# A minibinder against a Micrococcales MarR family transcriptional regulator

Target: MLPNVDLETPTLKPCSIMDNPFTSDLTWLMHRAVQVLTNDFDAVCAEVGLKDMRDTLVLAVCGDGIDRTQIEIAETLGLDKTTLMSILDRLEKQEFLVRNTDPRNRRVRIPCTTPAGQSVLDEALSRRDERVSNTLSDFNEDEIGALRTQLWRIATAR

Starting binder: MSGLSPEEKREVAIERATERVVAVEPNGGKSPRLRIFAWIALLKMTPADLREVSSLVQERLAAQRQ

Modelled complex:
């Protein structure tokens, strides 16, 4: 007698994630879920000529109407200085941002997103929304709402 | 923000985040640009800061419904 897919001997509960110790670890599951969504966002970035999600964060923070030094941008986004400089150099070479001089201190640069940079950011964000909607298409609105609420409760528990 | 105490910087960050989250509501959350602005303002907040922003947002949205 050959086992079939429907009769997997040690696990006869085919739809319950809580019956699988590997998949029941919430920290691991949340880590994997983040990786899937981040990979989707990075793929969208590549489609529009950006390297990854961090490019969109830099373009957004440099285009939100607040002038920030490079140190302040790094602090806002939680990026080390070397990583931020690499991103700024790349985006400036692509003409998606420019570094203006602070009139109060000519040694200080204020990175500012250009109209082209804003356009590519808007396109990336629009494609990201579509990609996330497709990834989550198996969930109904109540399930998504419950997920958001539960994740928010975890994020604010302390 | 130069010259502000750590507590004054925290208060500015709380107010900025509150304003940005409230701004998302009139579009039904459909503006990706407004959402990412709000997300960046919240990005490094502690759980306590997030709860304070949430409370302020609820107060302002309730006041708008009068």

All structures and effects here come from a prediction model, not from measurement, and may not reflect real binding.

## The end of helix 2

Step 1. When introduced into the binder, L43E and K44R are predicted to leave binding about the same. At the end of helix 2, E43 gives up leucine's contact with target L77. In the following loop, R44 keeps lysine's hydrogen bond to the target's E75 backbone and also reaches G78. Neither mutation is kept.

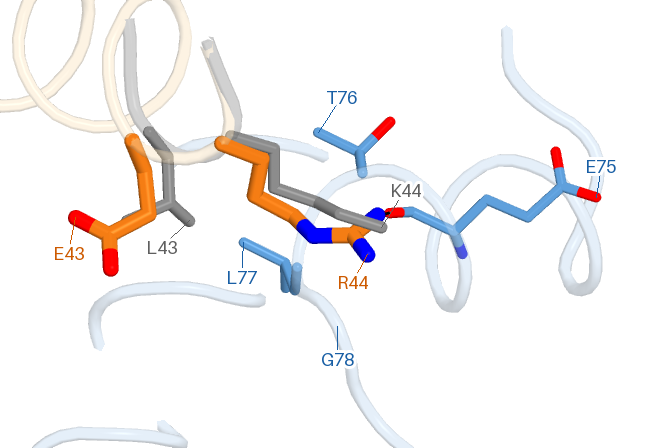
L43E and K44R near target E75, T76, L77 and G78, with old side chains gray, new ones orange and target residues blue. Throughout, dashed lines are the polar contacts of just the one model drawn; the discussion ignores those that don't recur across predictions.

Step 2. Here is what L42M does in the model: it raises affinity. Neither residue at this helix 2 position touches the target consistently, and binder I40 loses target A60, so the contacts do not explain the gain. M42 joins the baseline.

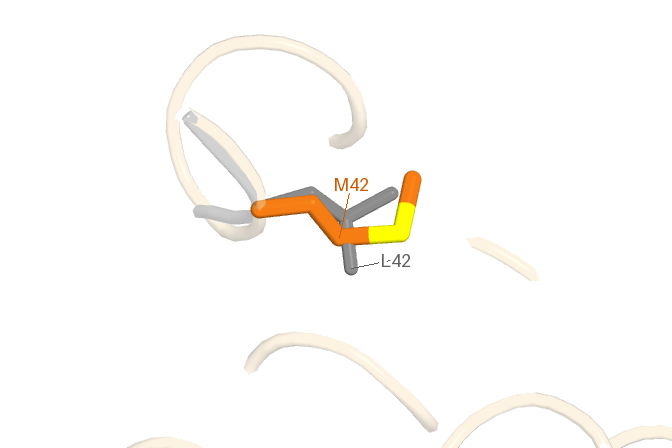
L42M, with no target residue close enough to draw.

## Positions across the three helices

Step 3. The R20M/L50F variant shows poorer predicted binding. On helix 1, M20 loses arginine's salt bridge to target D64, although binder R16 picks one up. On helix 3, F50 meets target W152 and T156 as leucine did. Either mutation could be responsible, and both are dropped.

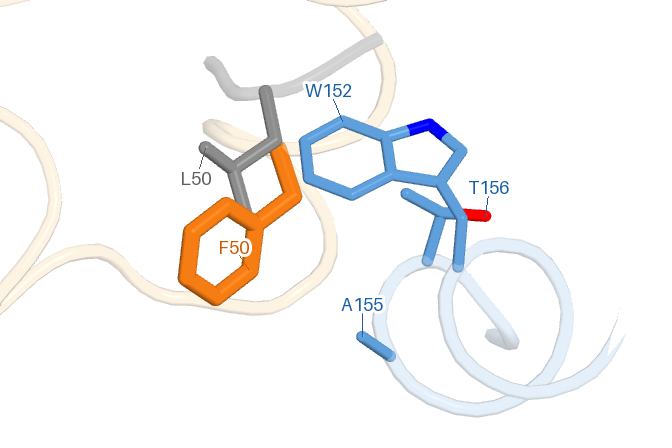
L50F beside target W152, A155 and T156.

Step 4. Introduced together, I36V and L50F are expected to impair binding. The shorter V36 on helix 2 retains target A60 and L125 but loses L57, while F50 loses target T156. Both losing variants with F50 also carry another mutation, so its role stays uncertain. The baseline stands.

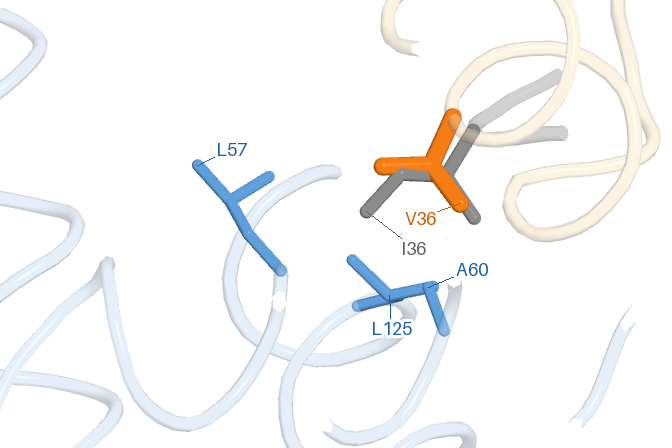
I36V beside target L57, A60 and L125.

Step 5. P26N raises the computed affinity. Neither residue makes a lasting target contact from this spot in helix 1. Removing a proline may relax the local backbone, but that is only an inference. N26 is carried forward.

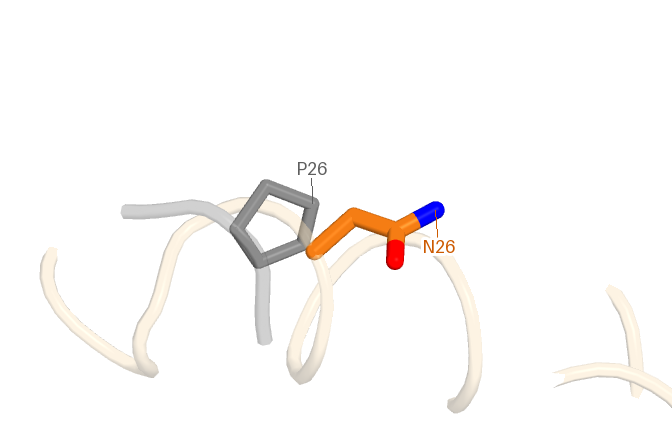
P26N, with no target residue near enough to show.

## Polar contacts and their neighbors

Step 6. The R33S variant shows weaker modelled binding. On helix 2, R33 forms a salt bridge with target D122 and a hydrogen bond with Q118. Serine keeps only a hydrogen bond to D122, suggesting that arginine's charge and reach matter here. R33 stays.

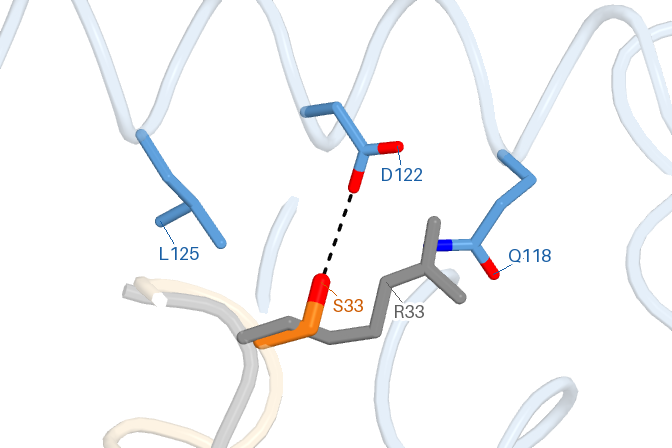
R33S near target Q118, D122 and L125.

Step 7. When introduced into the baseline, F37H and K44R are predicted to improve binding. H37 on helix 2 lies against target A60 and D64, as phenylalanine did, and its polar ring may be a better neighbor for the aspartate. R44 again adds target G78 to the E75 backbone bond. Neither mutation is tested alone, so the credit belongs to the pair, and both are kept.

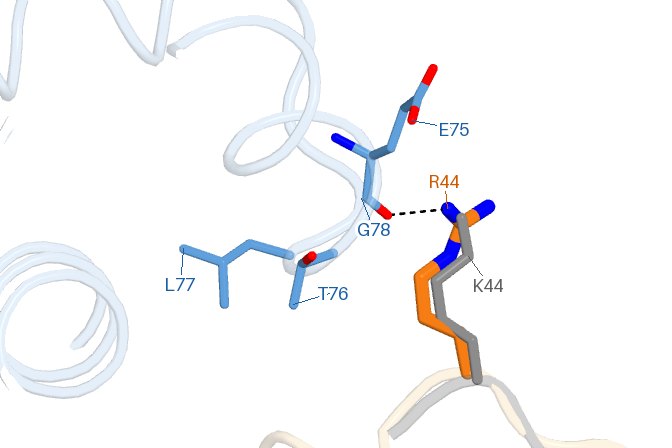
K44R beside target E75, T76, L77 and G78.

Step 8. R51Y leaves the expected affinity roughly unchanged. On helix 3, tyrosine still touches target T156 but loses arginine's hydrogen bond to that backbone and its contact with R158. Binder L50 also loses T156, while binder M42 and S54 settle against target W152, perhaps compensating. The baseline keeps R51.

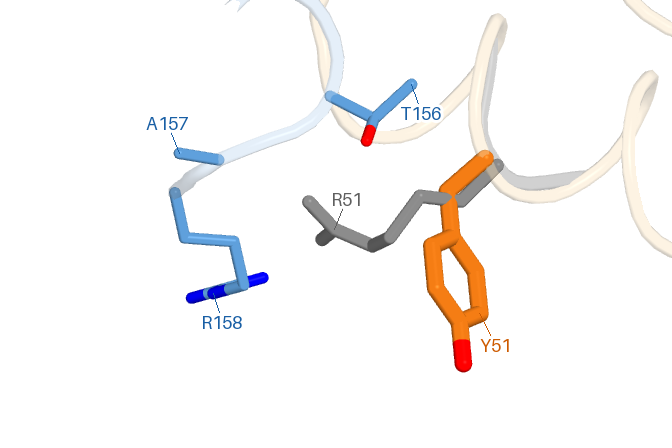
R51Y near target T156, A157 and R158.

Step 9. The P32E variant shows poorer predicted binding. Early in helix 2, E32 keeps proline's contact with target L125 and gains a salt bridge to R128, but it also sits near the like-charged D129. That repulsion, or the loss of proline's compact ring, may outweigh the new bridge. P32 stays.

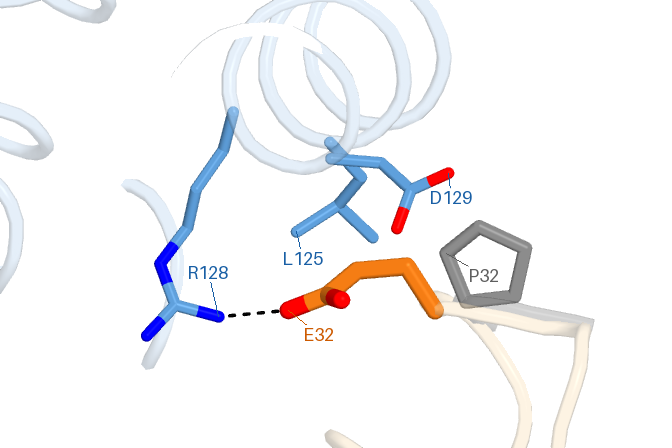
P32E beside target L125, R128 and D129.

## The nonpolar face of helix 2 and the start of helix 3

Step 10. Swapping in I36L has little predicted effect on binding. Leucine holds target A60 and L125 while losing T56 and L57, and binder I40 slips off A60. An equally large nonpolar side chain seems to suffice, so losing L57 may not alone explain step 4. I36 is retained.

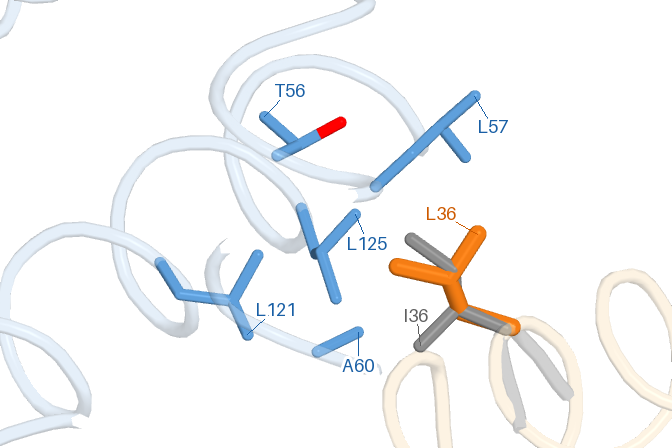
I36L among target T56, L57, A60, L121 and L125.

Step 11. Here is what I40T does to the computed affinity: very little. Isoleucine spans target L57, A60, V61 and L77, whereas the smaller, more polar threonine touches only V61. The contacts do not explain why this loss is tolerated. The baseline keeps I40.

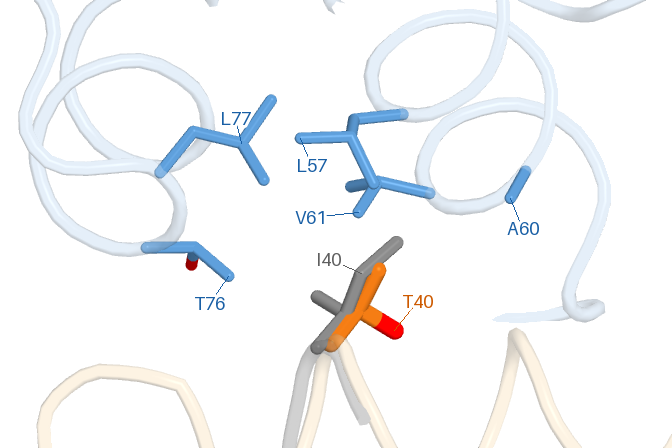
I40T among target L57, A60, V61, T76 and L77.

Step 12. The P47N variant shows essentially unchanged binding in the model. Near the start of helix 3, asparagine keeps proline's contact with target T156, and both it and binder R51 gain hydrogen bonds to the target's A157 backbone. Bonds to this loop at the chain's end may add little because water competes for them. N47 is not adopted.

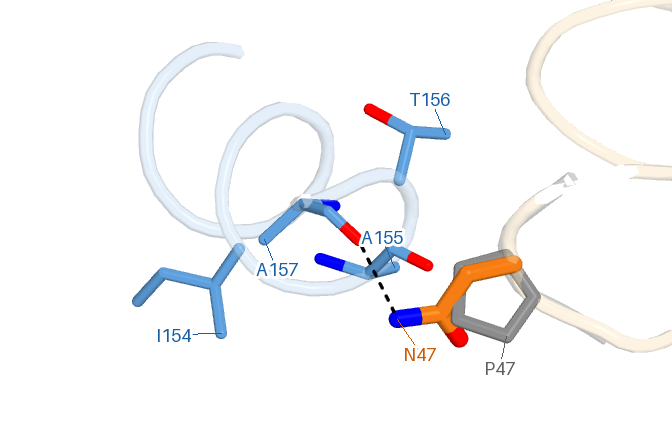
P47N near target I154, A155, T156 and A157.

## The target's aspartates and the patch around A60

Step 13. Introduced together, R20E and R35L are predicted to impair binding severely. Binder R20 pairs with target D64, and binder R35 on helix 2 with target D129. Neither replacement holds a target contact, and binder I40 also loses A60. Removing both salt bridges is the likely cause, though their shares cannot be separated. Both arginines stay.

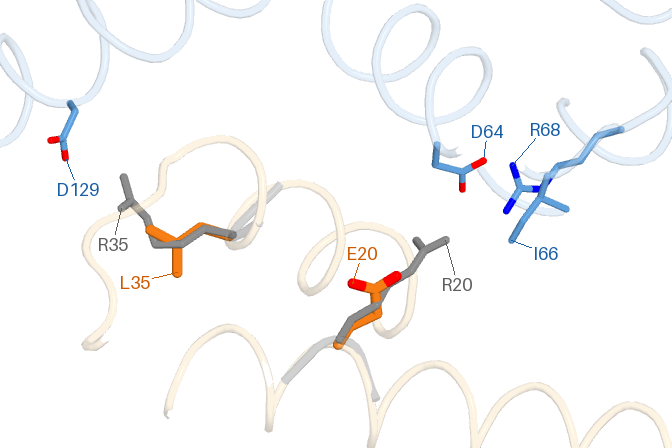
R20E and R35L with target D64, I66, R68 and D129.

Step 14. I36A lowers the modelled affinity. Alanine reaches only target L125, giving up T56, L57 and A60, while binder W39 trades target F41 for L57. Given the leucine and valine variants, position 36 appears to need enough bulk to fill this nonpolar patch. I36 remains.

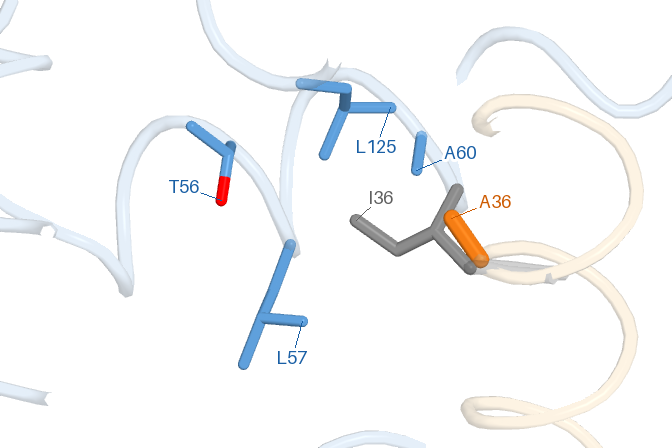
I36A among target T56, L57, A60 and L125.

Step 15. The H37L/S54H variant shows about the same predicted binding. L37 keeps histidine's contacts with target A60 and D64, though binder I36 and I40 lose A60. On helix 3, H54 rests against target W152, which serine only grazes. Unless the two effects cancel, position 37 does not require a polar ring. Neither mutation is kept.

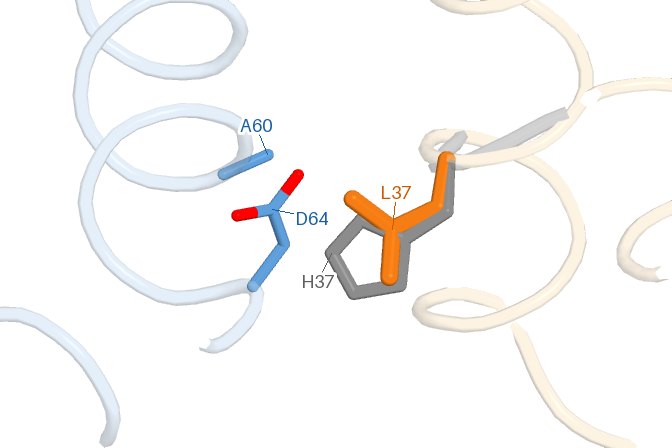
H37L beside target A60 and D64.

## Around target W152 and L125

Step 16. When introduced into the baseline, L50S has almost no effect on computed binding. Serine still touches target W152 but loses T156. Leucine's bulk appears dispensable on this part of helix 3, but with no gain, L50 stays.

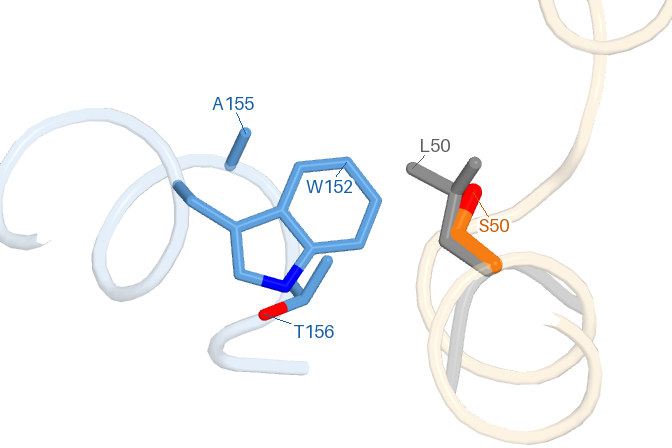
L50S near target W152, A155 and T156.

Step 17. Here is what S54L is expected to do: it keeps affinity about level. Leucine makes fuller contact with target W152, which binder M42 now touches too, while binder L50 loses T156. As in step 15, more contact with this tryptophan brings no clear benefit. S54 is retained.

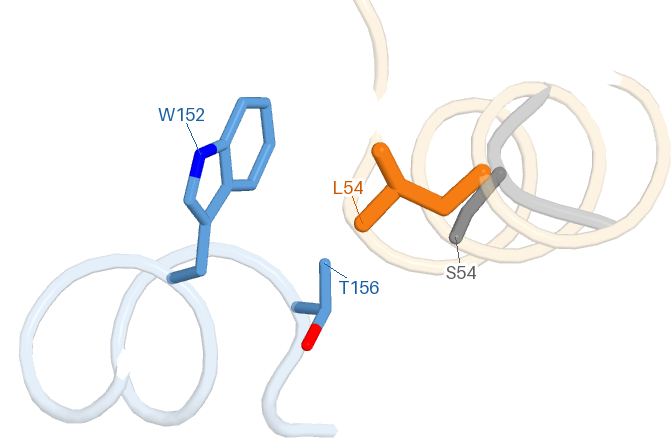
S54L beside target W152 and T156.

Step 18. The M1Y/P32Y variant shows poorer predicted binding. At the binder's N-terminus, Y1 loses methionine's marginal contact with target R104. Y32 keeps target L125 and adds S126, and binder P47 gains target R158, so the contacts offer no clear explanation. Step 9 hints that proline suits position 32, but Y1 may share the cost. Both are dropped.

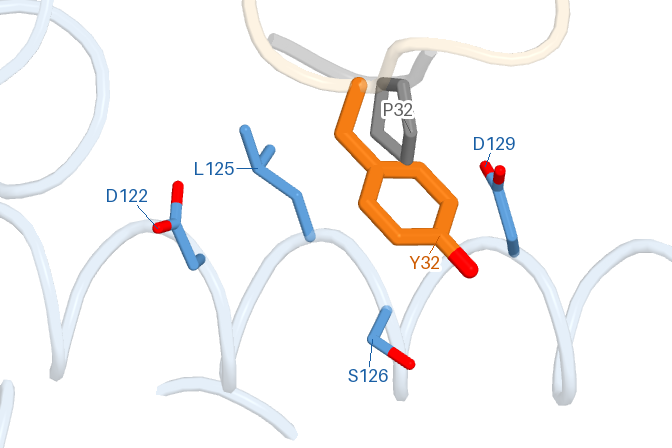
P32Y near target D122, L125, S126 and D129.

## What this target wants from a binder

The best design is the baseline from step 7, carrying P26N, F37H, L42M and K44R. It is predicted to bind far better than the starting binder, with a confidently modelled interface.

Final binder: MSGLSPEEKREVAIERATERVVAVENNGGKSPRLRIHAWIAMLRMTPADLREVSSLVQERLAAQRQ

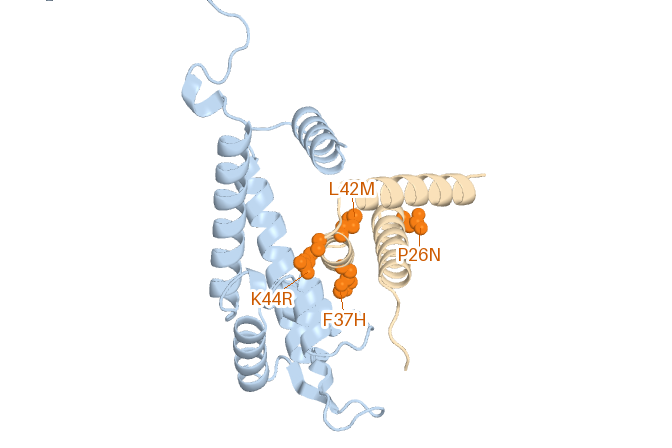
The final complex, with the target pale blue, the binder pale orange and side chains that differ from the start as orange spheres.

The predictions favor a nonpolar face on helix 2 flanked by arginines. Binder I36 sits against target T56, L57, A60 and L125 and needs a side chain the size of isoleucine or leucine. Binder P32, W39, I40 and L43 extend this face, although position 40 tolerates threonine. Around it, binder R20, R33 and R35 pair with target D64, D122 and D129. The evidence is direct for R33 and comes from paired mutations for the other two.

The model also favors H37 and R44 together, with R44 reaching the target's E75 backbone and G78. It prefers N26 and M42 too, though neither has a steady target contact. Helix 3 is more permissive: added or lost contacts with the target's C-terminal stretch, from W152 to R158, mostly change little.

The predictions argue against removing the arginines that pair with aspartates, shrinking position 36, or placing an acidic residue at position 32 near target D129. Larger aromatic residues at binder positions 32 and 50 also warrant caution, although both appear only alongside other mutations.